Engineer: The target is an ester cyclase from the Asgard group, possibly one domain of it: MTLKAGDELKQRNEEIGRRWFLEMWSKPDLALADDLIDKDYNPSWVSIDAVGPDQIKHEIEYFRSVFPDLKYEIVDLIGSEEKVWIRYKGKATHRGNAWGFEPTLKEFEYEGATILYISPEGKVVDRWGAFCFYDMFTELGLVPPFWELSKHFGKGGEN

The starting design is a 91-residue minibinder: SDESFSELASKLQDAMKNIKNPKEVLRLLEKLTEKYEEIIDSDSDSDSEATQDASRQLLALAFEFFGNPNLGGDFPLAAAFVKALRLLAFK

This is the structural model for those sequences.
């Protein structure tokens, strides 16, 4: 017998990460949030007025109201006894106007990274992520590249 | 009475330091955007010192916002910032 308890937790947490992106977000399967997410889940950066599984359900509904065909792929994934790191790629088409922009109808891709922190009971209790929303808006043609913004005010007489 | 662009920018910067109240951040950003629009609309050449100063402050706020993953991870706030930056970029 070679499987250790730590290896079982790692495998469980990696499976949670796969289901988070490939099922809950991508199918989508909002009911899965009730299975994966702790009732007190409330990451500090999120303005959505909900806690626990409902926070994620509302977040997914908001994203999909703008990107109804959103799908995620996992580029890399590694778990430990208490968390899973996920590097992902998202693919979508800008079809909704919930952000207050006319839909561009552009297909685009974006990449990011997420850590899901997971309790001993196998529930996601916190999330951290690195994602550049500005680059997404640039890809959609809604703003110029961030480093080019200064060109619009720097030299007297030019716009 | 109307707050100046710089007063609104300072309040927004303070609110962004600890995003405990994202609705207040959004409210301040919307007011700042309206004031910015007033400034650029009153500037026939779009290169006045007032426009340049306001643009620099807006850009500094955007660097602070988008450079912080915890702060910039909120879609409604990110979209509202992009609306303001479009005034800077495409006016």
């Amino acid at each position: 017998m070679t499987l250790k308890a730590g290896d079982e937790l790692k495998q469980r947490n990696e499976e949670i990460g796969r289901r988070w992106f490939l099922e809950m977000w991508s199918k989508p399967d909002l009911a899965l949030a009730d299975d994966l997410i702790d009732k007190d889940y409330n990451p500090s950066w999120v303005s959505i007025d909900a806690v626990g599984p409902d926070q994620i359900k509302h977040e997914i509904e908001y994203f999909r109201s703008v990107f109804p065909d959103l799908k995620y792929e996992i580029v890399d994934l590694i778990g430990s006894e208490e968390k899973v790191w996920i590097r992902y790629k998202g693919k979508a088409t800008h079809r909704g106007n919930a952000w207050g922009f006319e839909p561009t109808l552009k297909e685009f891709e974006y990449e990011g990274a997420t850590i899901l922190y997971i309790s001993p009971e196998g529930k996601v209790v916190d999330r951290w992520g690195a994602f550049c929303f500005y680059d997404m808006f640039t890809e959609l043609g809604l703003v110029p590249p961030f480093w080019e913004l200064s060109k619009h005010f720097g030299k007297g007489g030019e716009n | 009475s109307d707050e100046s662009f710089s007063e609104l920018a300072s309040k927004l910067q303070d609110a962004m330091k600890n995003i405990k109240n994202p609705k207040e951040v959004l409210r301040l950003l919307e007011k700042l955007t309206e004031k910015y629009e007033e400034i650029i609309d009153s500037d026939s050449d779009s290169d006045s010192e007032a426009t340049q100063d306001a643009s620099r402050q807006l850009l500094a706020l955007a660097f602070e916002f988008f450079g912080n993953p915890n702060l910039g991870g909120d879609f409604p706030l990110a979209a509202a910032f992009v609306k303001a930056l479009r005034l800077l970029a495409f006016k």

Where does it sit?

Analyst: On a largely hydrophobic site. The binder's helix 3 lies against target Tyr134, Phe146, Leu149 and Phe153, while helix 5 stretches from target Tyr62 and Trp99 across Phe133 to His152. The structures and binding effects here are a prediction model's plausible guesses, and none is measured.

Engineer: What does D45S+A62V do?

Analyst: Predicted binding is weaker. Binder position 45, in a loop, has no lasting target contact either way. In helix 3, Ala62 rests against target Phe146, but Val62 loses that contact, and binder Leu59 leaves target Leu149. A branched side chain may fit poorly here, though the mutations aren't separated.

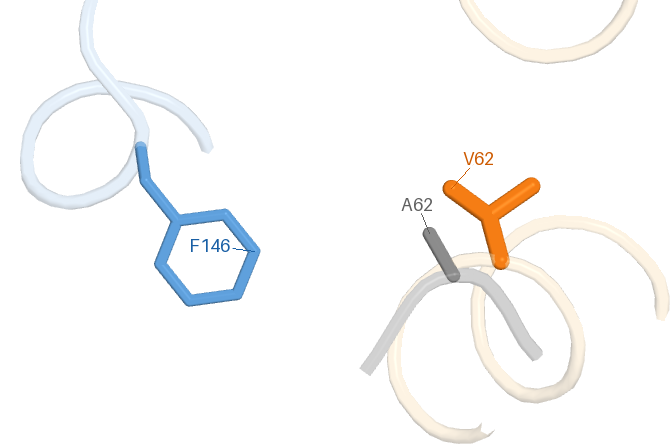
A62V beside target Phe146, with the old side chain gray, the new one orange and target residues blue. Here and below, any dashes link polar atoms that lie close in one sampled model; the text goes by what most predictions agree on, which may be fewer bonds.

Engineer: And L59F+L88I?

Analyst: The modelled interface improves, making this mutant the current lead. In helix 3, Leu59 touches target Leu149, whereas Phe59 also reaches Phe146 and Phe153. In helix 5, Ile88 keeps target His152 and Phe153 but gives up Leu149. Elsewhere, binder Lys23 gains a salt bridge to target Asp49. A ring plausibly suits this aromatic patch, but the credit belongs to the pair.

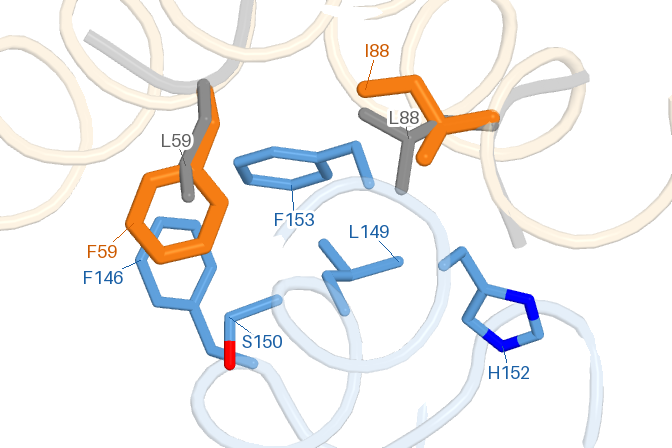
L59F+L88I with target Phe146, Leu149, His152 and Phe153.

Engineer: What about F63Y, in helix 3?

Analyst: Predicted binding is about the same. The binder's ring still meets target Phe146 and, as tyrosine, also touches Trp147. The added hydroxyl finds no hydrogen-bond partner on the target, and the current lead stays.

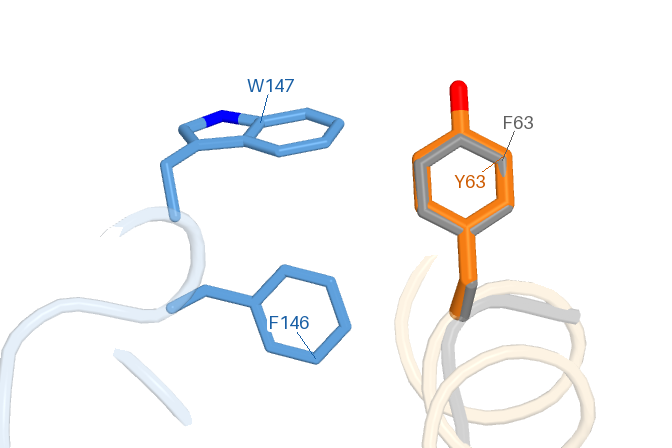
F63Y next to target Phe146 and Trp147.

Engineer: How does F63A+A79I fare?

Analyst: The modelled interface holds level, so neither mutation is kept. Binder Ala63 still touches target Phe146 without a ring. In helix 5, Ala79 meets only target Trp99, while Ile79 adds Tyr62 and Phe101. Both may be neutral, or a gain may offset a loss.

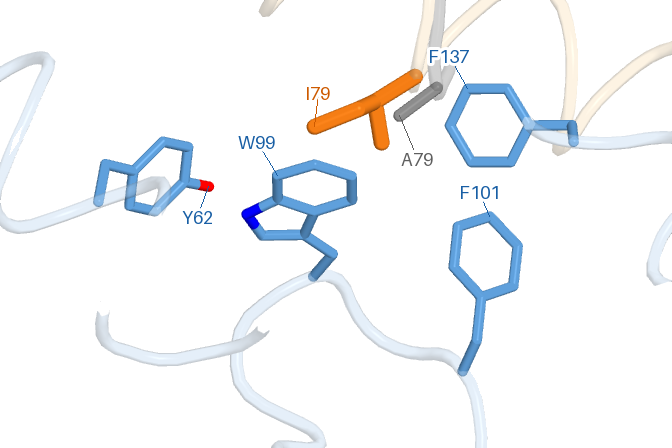
A79I among target Tyr62, Trp99, Phe101 and Phe137.

Engineer: What happens with F59L+A79H?

Analyst: Predicted binding is far weaker. The restored Leu59 touches the same target residues as Phe59, though with a smaller side chain. Binder His79 adds hydrogen bonds to target Tyr62 and the Trp99 backbone and reaches Phe101, which binder Val82 loses. Removing the ring could be costly, as could wedging a polar histidine among aromatics; this mutant can't distinguish the two.

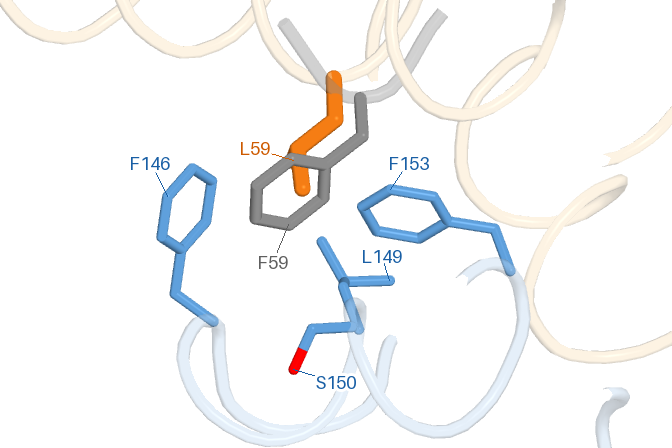
F59L facing target Phe146, Leu149 and Phe153.

Engineer: And N70Q+G73S, in helix 4?

Analyst: There is no real change in predicted binding. Binder Asn70 hydrogen-bonds to target Trp128; Gln70 instead leans on that ring and bonds to Trp45 and the Gly129 backbone. Binder Gly73 only grazes target Trp45 and Phe133, while Ser73 settles against Trp45 and bonds to the Phe131 backbone. The new bonds may merely replace bonds to water, and the pair is dropped.

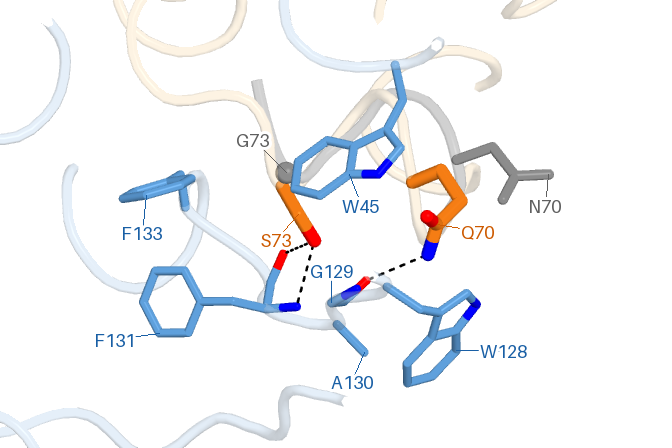
N70Q+G73S near target Trp45, Trp128, Gly129 and Phe131.

Engineer: What does F75L do in helix 5?

Analyst: Predicted binding is stronger, and F75L joins L59F+L88I in the current lead. Like the phenylalanine, Leu75 nestles among target Tyr62, Phe63, Trp99 and Phe133, and it also reaches Phe137. Nearby, binder Gly72 gains a backbone-to-backbone hydrogen bond with target Phe133, and binder Phe66 meets target Cys132. A smaller, more flexible hydrophobe probably lets this region seat better.

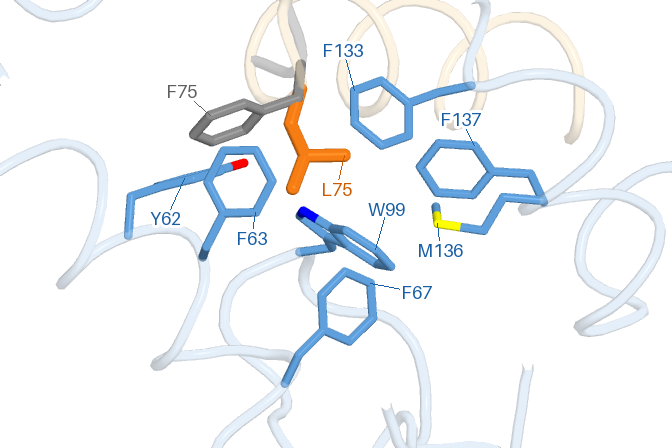
F75L surrounded by target Tyr62, Phe63, Trp99, Phe133 and Phe137.

Engineer: How about G73S alone?

Analyst: The modelled interface is essentially no better or worse. In the current lead, Gly73 bonds through its backbone to target Phe131. Ser73 bonds to the backbones of target Gly129 and Phe131 and touches Trp45, but binder Asn70 and Gly72 lose their bonds to target Trp128 and Phe133. It looks like an even trade, and glycine stays.

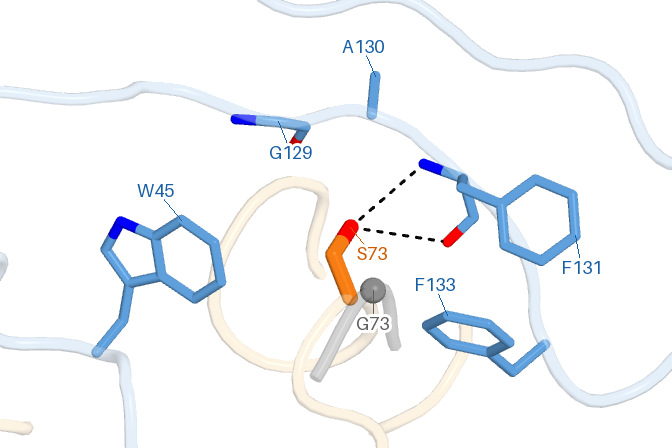
G73S beside target Trp45, Gly129, Phe131 and Phe133.

Engineer: And K31E+D47N?

Analyst: The modelled interface deteriorates. Neither binder position, 31 in helix 2 or 47 in a loop, holds a persistent target contact before or after. Binder Phe59 and Ala62 lose target Phe146 while binder Phe66 gains it, suggesting that helix 3 shifts, but the contacts don't reveal why.

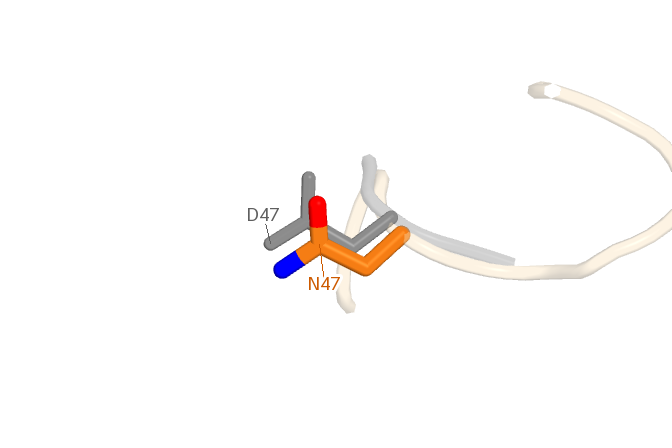
D47N, with the old binder overlaid on the new pose and no target residue near enough to draw.

Engineer: What about D74S, in the loop before helix 5?

Analyst: Predicted binding hardly moves. Binder Asp74 lies against target Val46 and Ser47, hydrogen-bonding to the latter's side chain and backbone. Ser74 gives that up and only brushes target Trp45 and Phe133. Those bonds therefore seem dispensable, although the current lead retains aspartate.

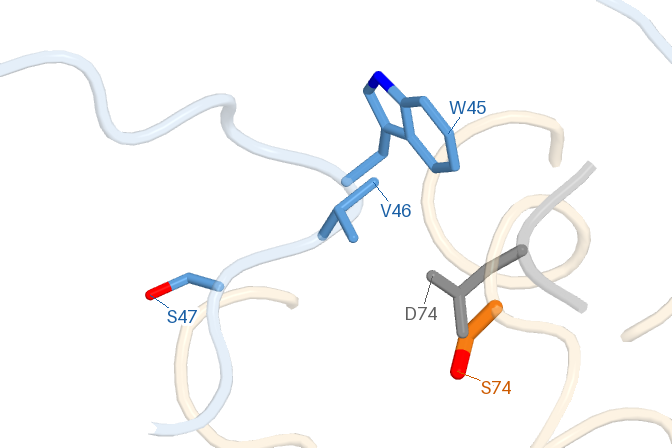
D74S by target Trp45, Val46 and Ser47.

Engineer: How does F63I turn out?

Analyst: It weakens predicted binding. Binder Phe63 touches target Phe146 and Trp147; Ile63 swaps Trp147 for Leu149, and binder Phe59 and Ala62 lose Phe146. Since tyrosine is tolerated here, as is alanine alongside A79I, ring loss alone is an unlikely explanation. Isoleucine's branching close to the backbone may disturb how the helix sits.

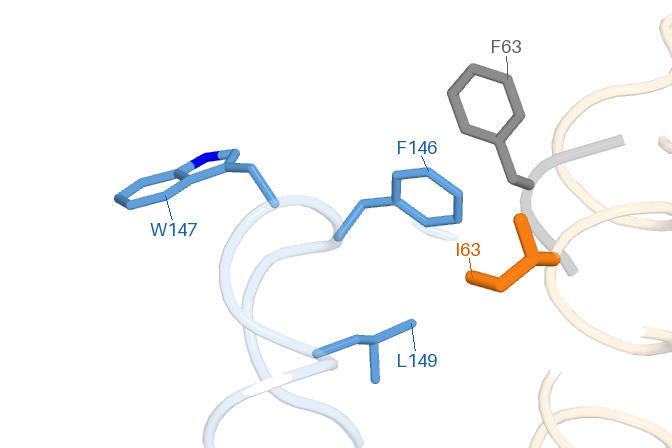
F63I with target Phe146, Trp147 and Leu149.

Engineer: And K83F, in helix 5?

Analyst: The modelled interface deteriorates with this mutation. Binder Lys83 lies along target Phe101 and hydrogen-bonds to the Trp99 backbone. Phe83 keeps the Phe101 contact but has no side-chain donor, and helix 3 loses some contacts with target Phe146 and Phe153. Lysine's nonpolar stem and polar tip apparently suit this spot better.

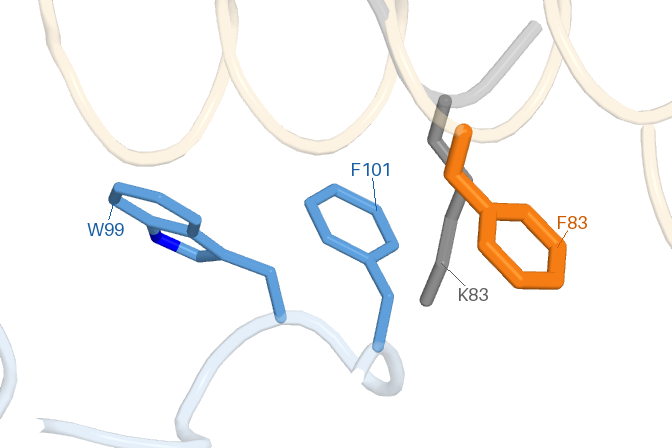
K83F next to target Trp99 and Phe101.

Engineer: What does I19T do?

Analyst: It leaves predicted binding much as it is, and isn't kept. This binder loop position only skims target Ser44 and Trp45 with either side chain, so its polarity probably matters little.

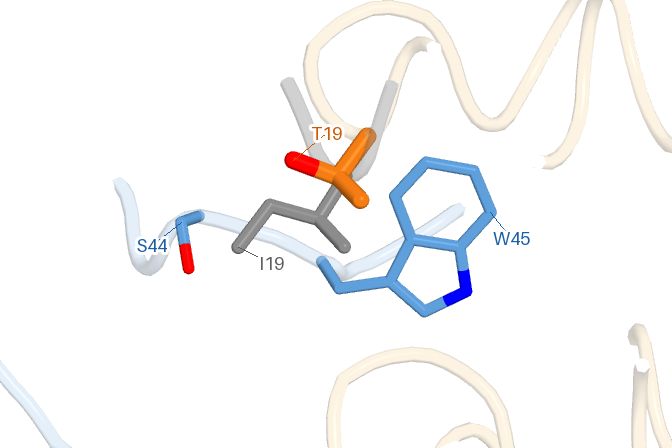
I19T near target Ser44 and Trp45.

Engineer: What about V82A, in helix 5?

Analyst: The modelled interface deteriorates sharply. Like valine, binder Ala82 touches target Phe101 and Phe137, but losing two methyl groups probably leaves the space underfilled. Binder Leu75 also loses target Phe137, and Gly72 its bond to target Phe133.

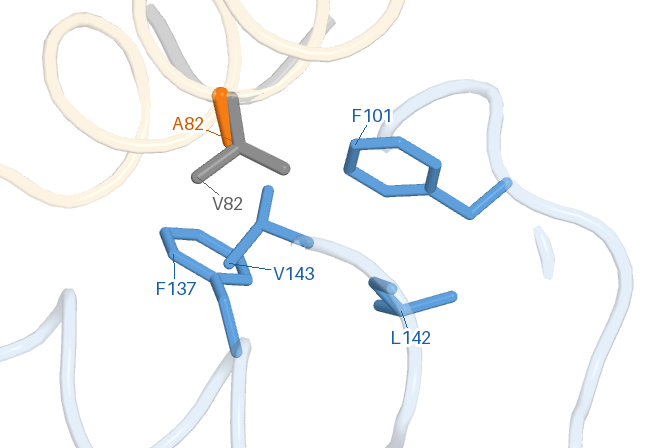
V82A among target Phe101, Phe137, Leu142 and Val143.

Engineer: And Q52S, in helix 3?

Analyst: Predicted binding is effectively unchanged. Binder Gln52 makes only glancing contact with target Phe153 and Gly154, while Ser52 meets Gly156 and hydrogen-bonds to the Gly157 backbone. This glycine-rich tail is likely too mobile to offer much grip, and glutamine stays.

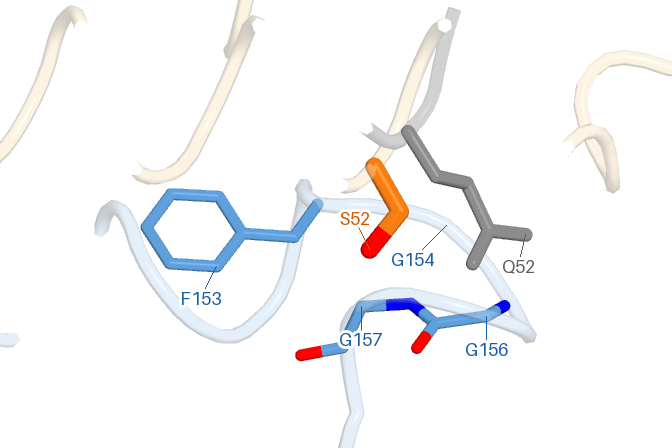
Q52S by target Phe153, Gly154, Gly156 and Gly157.

Engineer: How does V82M fare?

Analyst: Predicted binding is much weaker. Binder Met82 keeps valine's contacts with target Phe101 and Phe137 and adds Val143, yet binder Ala62, Phe66 and Gly72 lose their links to target Phe146, Cys132 and Phe133, respectively. With both alanine and methionine faring badly, the space seems to need valine's size and shape.

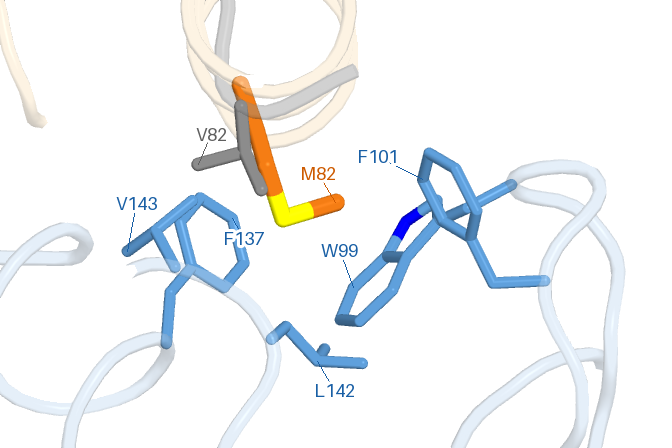
V82M with target Phe101, Phe137, Leu142 and Val143.

Engineer: Which design is best overall?

Analyst: The one carrying L59F+F75L+L88I, whose confidently modelled interface is far better than the starting design's: SDESFSELASKLQDAMKNIKNPKEVLRLLEKLTEKYEEIIDSDSDSDSEATQDASRQLFALAFEFFGNPNLGGDLPLAAAFVKALRLIAFK

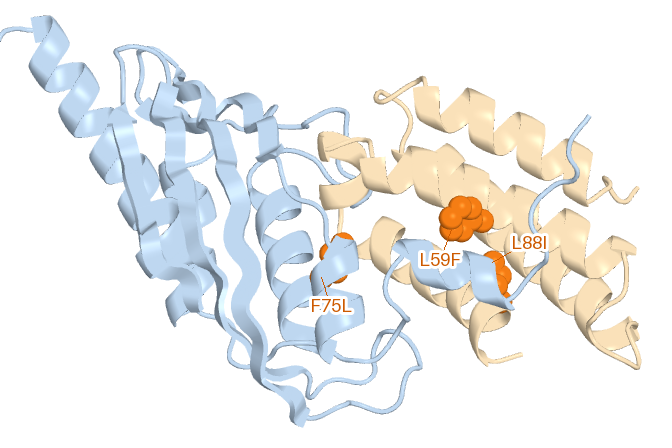
The whole final complex, with the target pale blue, the binder pale orange and side chains that differ from the start as orange spheres.

Engineer: So what does this target want from a binder?

Analyst: The predictions favor hydrophobic side chains sized to its aromatic surfaces. In the binder's helix 5, that means leucine at 75 among target Tyr62, Trp99 and Phe133, and valine at 82 against target Phe101 and Phe137. Lysine at 83 supplies a bond to the target's Trp99 backbone. Phenylalanine at 59 and isoleucine at 88 are favored together, covering the target's helix from Phe146 to Phe153. Binder position 63 accepts phenylalanine or tyrosine, and the mutations tried at 19, 52, 70, 73 and 74 make little difference.

The predictions argue against alanine or methionine at 82, isoleucine at 63 and phenylalanine at 83. They also disfavor D45S+A62V, F59L+A79H and K31E+D47N, with the blame unresolved within each pair. Overall, they favor a close fit in the hydrophobic core over extra hydrogen bonds around it.